User: The target is the DUF4287 domain-containing protein from Actinomyces.

Target sequence: MTEMRTLPVDEALRWITAWTEHPWPITRETAFAIRDHFGWRPHPQNGRLFATHLSETGREDGRIGCFDDAESGDTVSEVNLPLTSIVFKGQEDENTAPVTQAAFNTYVQAVSNRYGKGQHKTLGEEARIVKWTLPNRVTLTLSTQPGIISATIDSPRITAVAEMENYLIEKYGEDEYFKD

Starting binder: MKGFLRYREIIRAARRTISREVTDDEEYQKYIHAFDRTSQLLDKVKETGSPEILDIFLKAYRELLSLLVDIISR

Folding the sequences together gives this model.
Amino acid sequence: MTEMRTLPVDEALRWITAWTEHPWPITRETAFAIRDHFGWRPHPQNGRLFATHLSETGREDGRIGCFDDAESGDTVSEVNLPLTSIVFKGQEDENTAPVTQAAFNTYVQAVSNRYGKGQHKTLGEEARIVKWTLPNRVTLTLSTQPGIISATIDSPRITAVAEMENYLIEKYGEDEYFKD
Amino acid sequence: MKGFLRYREIIRAARRTISREVTDDEEYQKYIHAFDRTSQLLDKVKETGSPEILDIFLKAYRELLSLLVDIISR
Repeated sequence: MTEMRTLPVDEALRWITAWTEHPWPITRETAFAIRDHFGWRPHPQNGRLFATHLSETGREDGRIGCFDDAESGDTVSEVNLPLTSIVFKGQEDENTAPVTQAAFNTYVQAVSNRYGKGQHKTLGEEARIVKWTLPNRVTLTLSTQPGIISATIDSPRITAVAEMENYLIEKYGEDEYFKD
Repeated sequence: MKGFLRYREIIRAARRTISREVTDDEEYQKYIHAFDRTSQLLDKVKETGSPEILDIFLKAYRELLSLLVDIISR
């Protein structure tokens, strides 16, 4: 069975903190410089998608999201980073889930040592997330399900929108927000 | 701006599912571009508040959700 490769904790922190601790807002141009500094390989048709050394051949599982599709003046909305290789569902075995969970807990501990206790949430039966809203209003999310661990870094603007959505859901109820 | 937090969580879950369950590289490429476009549209809705962009986003989102259902059903 394919073994899940995990990014060493110190390297994962270097990848994450390059975004979480950068001055925000981050322009598309600066984001591409960060991508290039780490040697991440842009997709030939869309440089906002990229591969890392964790990526399967032909798969760009990293992403820089931007608020505008203009090539200059854009700012980053979010960044999606793989922290592991992928174990395909048909290739998983009895060890996939426990190995994934152990690596996830290691990342959560390392991030918690730096940023304090995160907010834990289970999404459905297989997915776990831990979130930190940082003093600079960036939100870091670590996410996992068996065979995959990833990080998402939300810009302060996305954090503000999410907080407004949460407030409105609490005030008016979820049903109001899912009517067509 | 109904359900934007939930949309983001579902789009991220779809991305993880696509990554694990789609083994054909050509099919994967179609899906990462669909994911990227849907995510970009969501960001643009939040930036502009445009009803026209929201309609385009909801169409892209429903297509992504249909894909997720198809993958799960395999």

Reply: All structures and binding effects here are computed, and would need experiments to confirm them.

User: Binder D36, in helix 2, forms salt bridges with target R48 and R63, hydrogen-bonds to N46 and touches L49. Is D36Y a good or bad idea?

Reply: Bad; predicted binding drops sharply, with no reliable bound arrangement. Tyrosine probably crowds this basic patch while removing the matching charge.

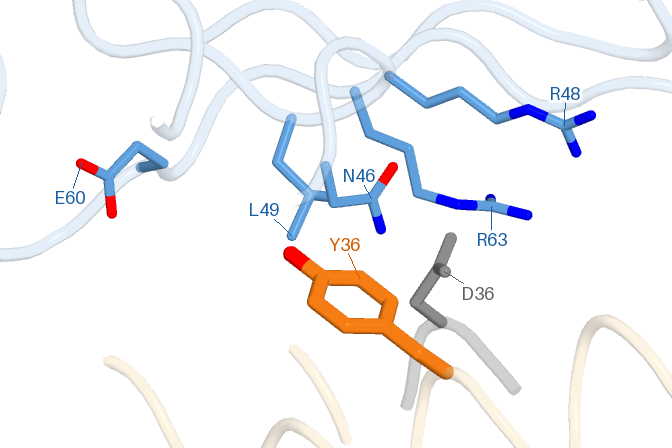
D36Y, with the old side chain gray, the new orange, and target N46, R48, L49 and R63 blue. Each close-up shows one of several predicted models, with close polar atoms joined by dashes; some don't hold up in repeat predictions, and the text doesn't count them.

User: Binder F35 rests against target R63. Does F35H with D36G loosen the hold?

Reply: Yes, the predicted hold is far weaker, and placement becomes uncertain. Glycine may destabilise the helix, though either mutation could be responsible.

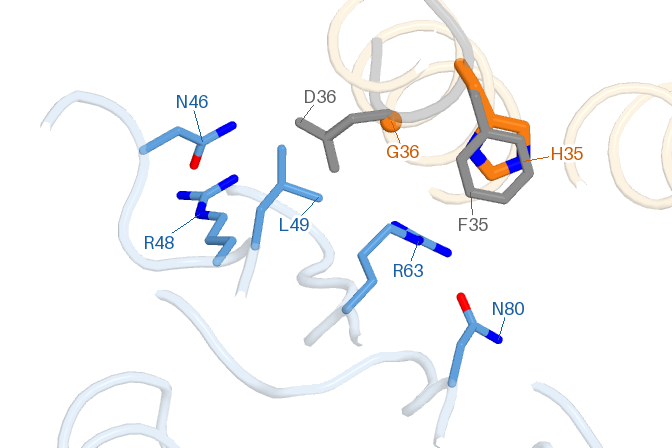
F35H and D36G near target R48 and R63.

User: Binder R20 touches target I86, K89 and I148 and pairs with E92; binder M1 and D24 only graze the target. Summarise M1H, R20M and D24W together.

Reply: Greatly reduced predicted binding, without a dependable pose. Losing R20's polar network is a plausible cause, but is not isolated.

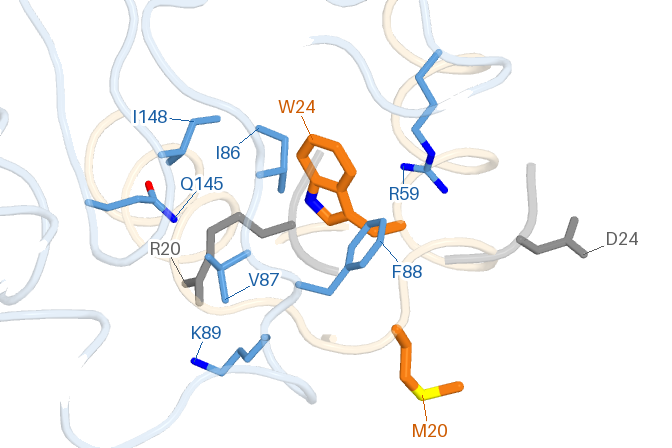
R20M and D24W overlaid on the reference pose, near target R59, I86 and K89.

User: Binder K2 contacts target Y177 and the E176 backbone. Is K2R worse or better?

Reply: Neither, by prediction. Arginine finds no lasting partner, suggesting those contacts matter little.

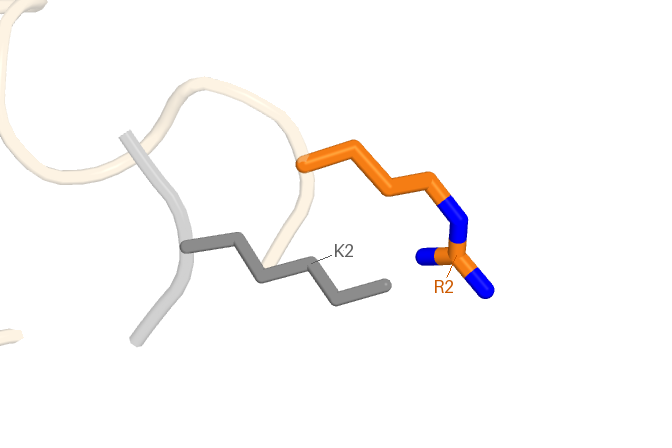
K2R, with the old binder overlaid on the new pose.

User: Binder G3 brushes target E165, Y177 and F178, and binder Y28 lies against target R59. Classify G3P and Y28E combined with R20M.

Reply: Predicted binding is strongly decreased, with no trustworthy pose. R20M is again a suspect, again with companions that could be to blame.

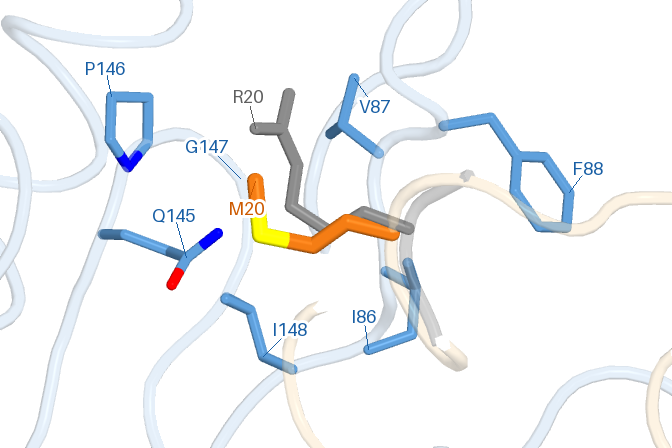
R20M overlaid on the reference pose, near target I86, Q145 and I148.

User: Back to binder K2, beside target E176 and Y177. Is K2Y a good idea?

Reply: Neither good nor bad; modelled binding holds steady. Tyrosine only skims target F178, so this position seems tolerant.

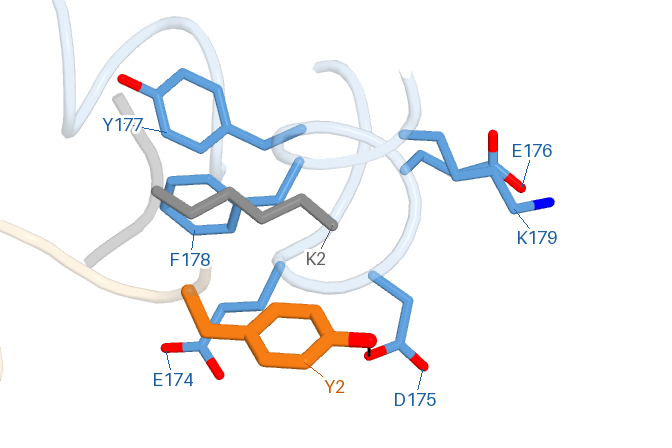
K2Y near target E176, Y177 and F178.

User: In helix 1, binder R12 pairs with target E78 and D154, while binder R16 contacts target S143, Q145 and I148. Do R12N and R16D weaken the hold?

Reply: No, the expected hold is about the same. N12 loses the salt bridges, while D16 touches target I148 and hydrogen-bonds to S150. New bonds from binder A13 and T17 to target Q145 may compensate.

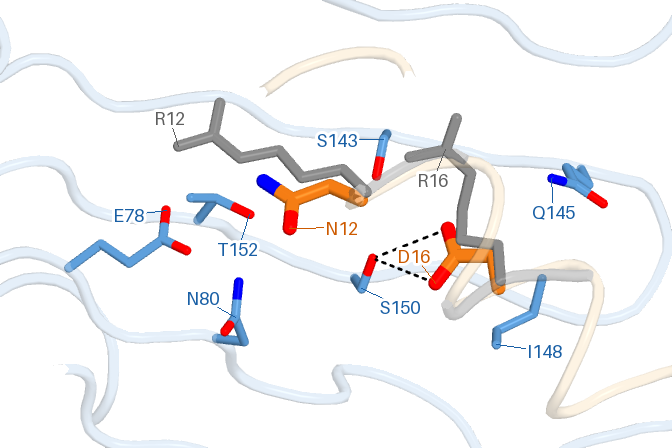
R12N and R16D near target E78, Q145, I148 and S150.

User: Binder K46, in helix 2, touches target V161 and forms a salt bridge with E165. Summarise K46V.

Reply: Greatly enhanced predicted binding; this replaces the start as the reference. Valine makes only light contact, but binder F4 and L5 gain packing against target I158 and A162. A shorter, uncharged side chain may let helix 1 settle against that target helix.

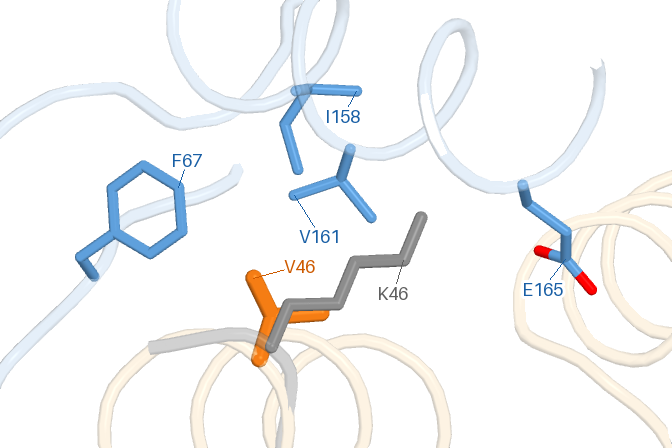
K46V near target F67, I158, V161 and E165.

User: Binder E47 touches target F67 and the like-charged D69, and binder D36 still pairs with target R48 and R63. Is D36A with E47Q worse or better?

Reply: Better, by prediction, and it becomes the reference. Q47 keeps target F67 and bonds to the D68 backbone, while A36 retains only target L49. Relieving repulsion may outweigh the lost salt bridges. Alanine, small and helix-friendly, may fit where tyrosine and glycine would not.

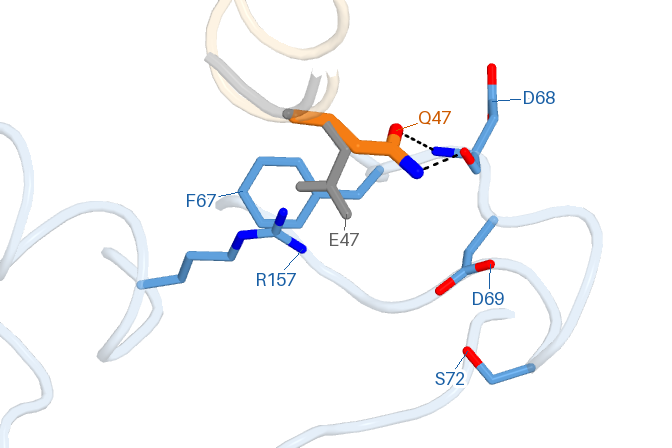
E47Q near target F67, D68 and D69.

User: Binder R16 now contacts target Q145, and binder S19 barely reaches target I86 and I148. Classify R16Y and S19L with the reversal Q47E.

Reply: Essentially unchanged in the prediction, so the reference stays. Y16 meets target I148 and S150, and L19 meets target I86. E47 pairs with target R157 but again sits beside D69, possibly cancelling a packing gain.

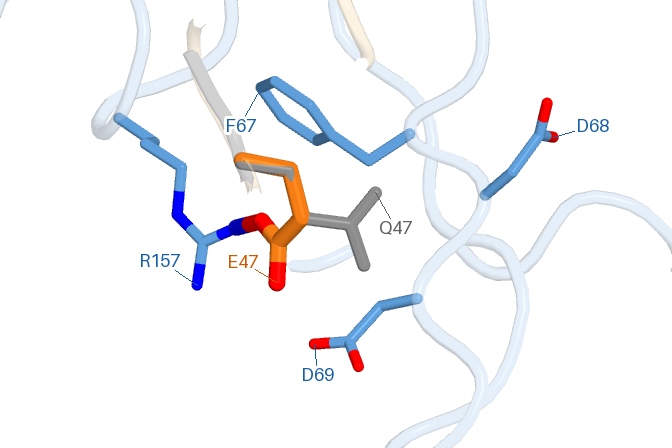
Q47E near target F67, D69 and R157.

User: Binder A36 touches only target L49. Is restoring aspartate with A36D, alongside R16Y and S19L, a good idea?

Reply: Yes, predicted affinity rises, making this the reference. Y16 hydrogen-bonds to target S143 and lies against Q145, I148 and S150. L19 covers target D61, I86 and I148, and D36 regains its salt bridges. Both fuller packing and charge pairing plausibly help, though this step cannot separate them.

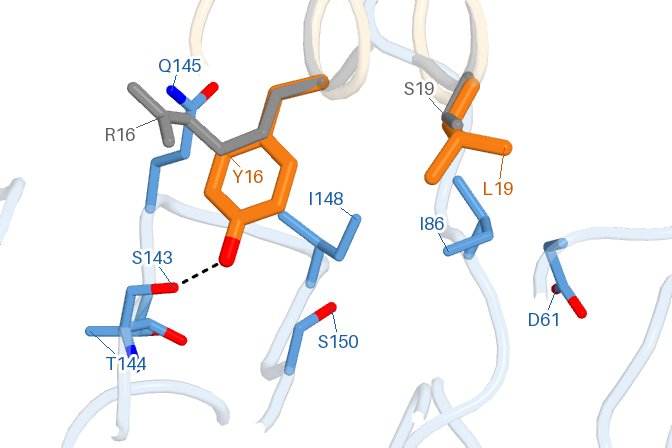
R16Y and S19L near target I86, S143 and I148.

User: Binder E21 pairs with target K89, and binder I32 lightly touches target L49 and E60. Do E21K and I32P reduce the hold?

Reply: Yes, the computed hold is far weaker. K21 loses the salt bridge, while P32 keeps similar faint contacts. Lysine may repel target K89, and proline may distort helix 2; either could dominate.

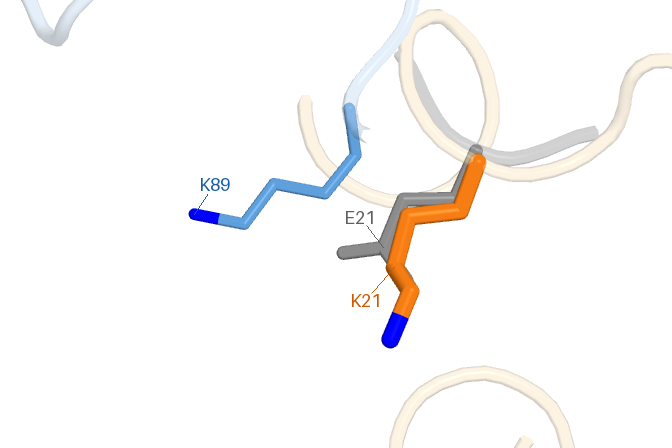
E21K beside target K89.

User: Binder D43 touches target F67 and hydrogen-bonds to S77; binder L68, in helix 3, has no stable target contact. Summarise D43A with L68A.

Reply: Largely unaltered predicted binding. A43 still meets target F67 and A68 stays uninvolved, so the hydrogen bond appears dispensable.

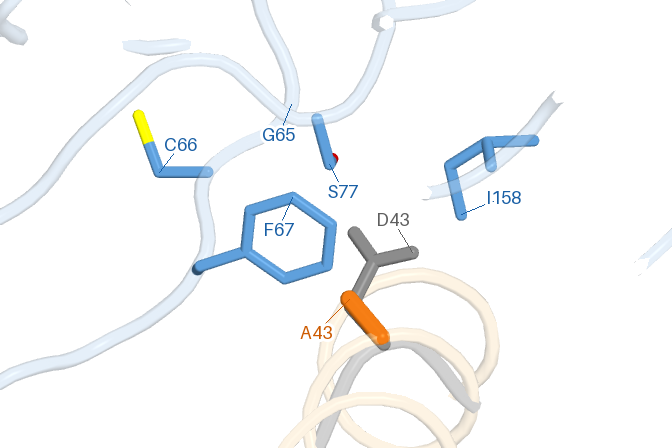
D43A near target F67 and S77.

User: Binder E21 pairs with target K89, Y28 contacts target R59 and the E60 backbone, and V46 touches target F67 and V161. Are E21Q, Y28F and V46A together worse or better?

Reply: Most likely neither, as modelled. The salt bridge and tyrosine's hydrogen bond disappear, but packing against target K89, R59 and V161 persists and may suffice.

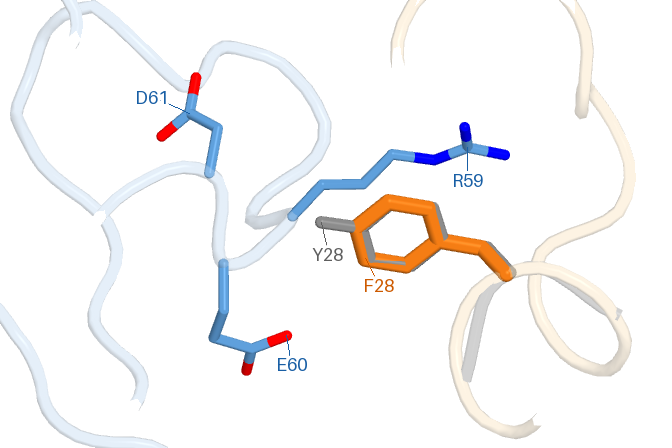
Y28F near target R59, E60 and D61.

User: Binder F35 leans on target R63, which binder S39 just grazes, and D43 contacts target F67 and S77. Classify F35M, S39T and D43N together.

Reply: Predicted binding is about unchanged. M35 and T39 both meet target R63, while N43 keeps aspartate's contacts and adds a bond to the target C66 backbone. These mutations seem to fill much the same roles.

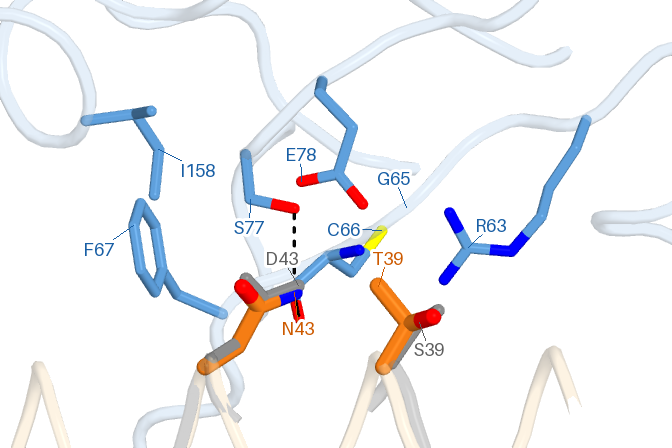
S39T and D43N near target R63, C66, F67 and S77.

User: Which design ranks best overall?

Reply: The reference carrying R16Y, S19L, K46V and E47Q, with D36 restored. It is predicted to bind far better than the start, through a confidently modelled interface.

Final binder: MKGFLRYREIIRAARYTILREVTDDEEYQKYIHAFDRTSQLLDKVVQTGSPEILDIFLKAYRELLSLLVDIISR

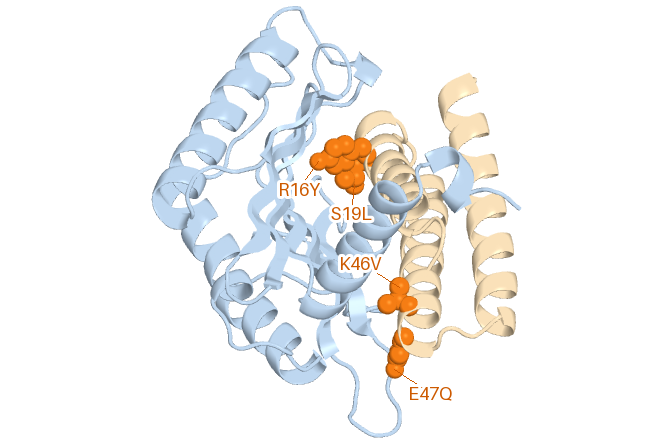
The final complex, target pale blue and binder pale orange, with side chains that differ from the start as orange spheres.

User: What does this target want from a binder?

Reply: The predictions most clearly favor a small nonpolar residue at binder position 46, near target V161, with binder F4 and L5 against the same target helix. In combination, they favor neutral Q47 beside target D69, acidic D36 facing target R48 and R63, and aromatic Y16 and hydrophobic L19 around target I148. They also support keeping R20, which reaches the target loop from I86 to E92, although it is never changed alone.

Binder position 2 appears tolerant, as do 12 and 43 within combined mutations, and 28, 35 and 39 accept conservative changes. The predictions disfavor lysine at 46 and bulky tyrosine at 36. Less certainly, they argue against glycine or proline within helix 2, and against a positive charge at 21 facing target K89.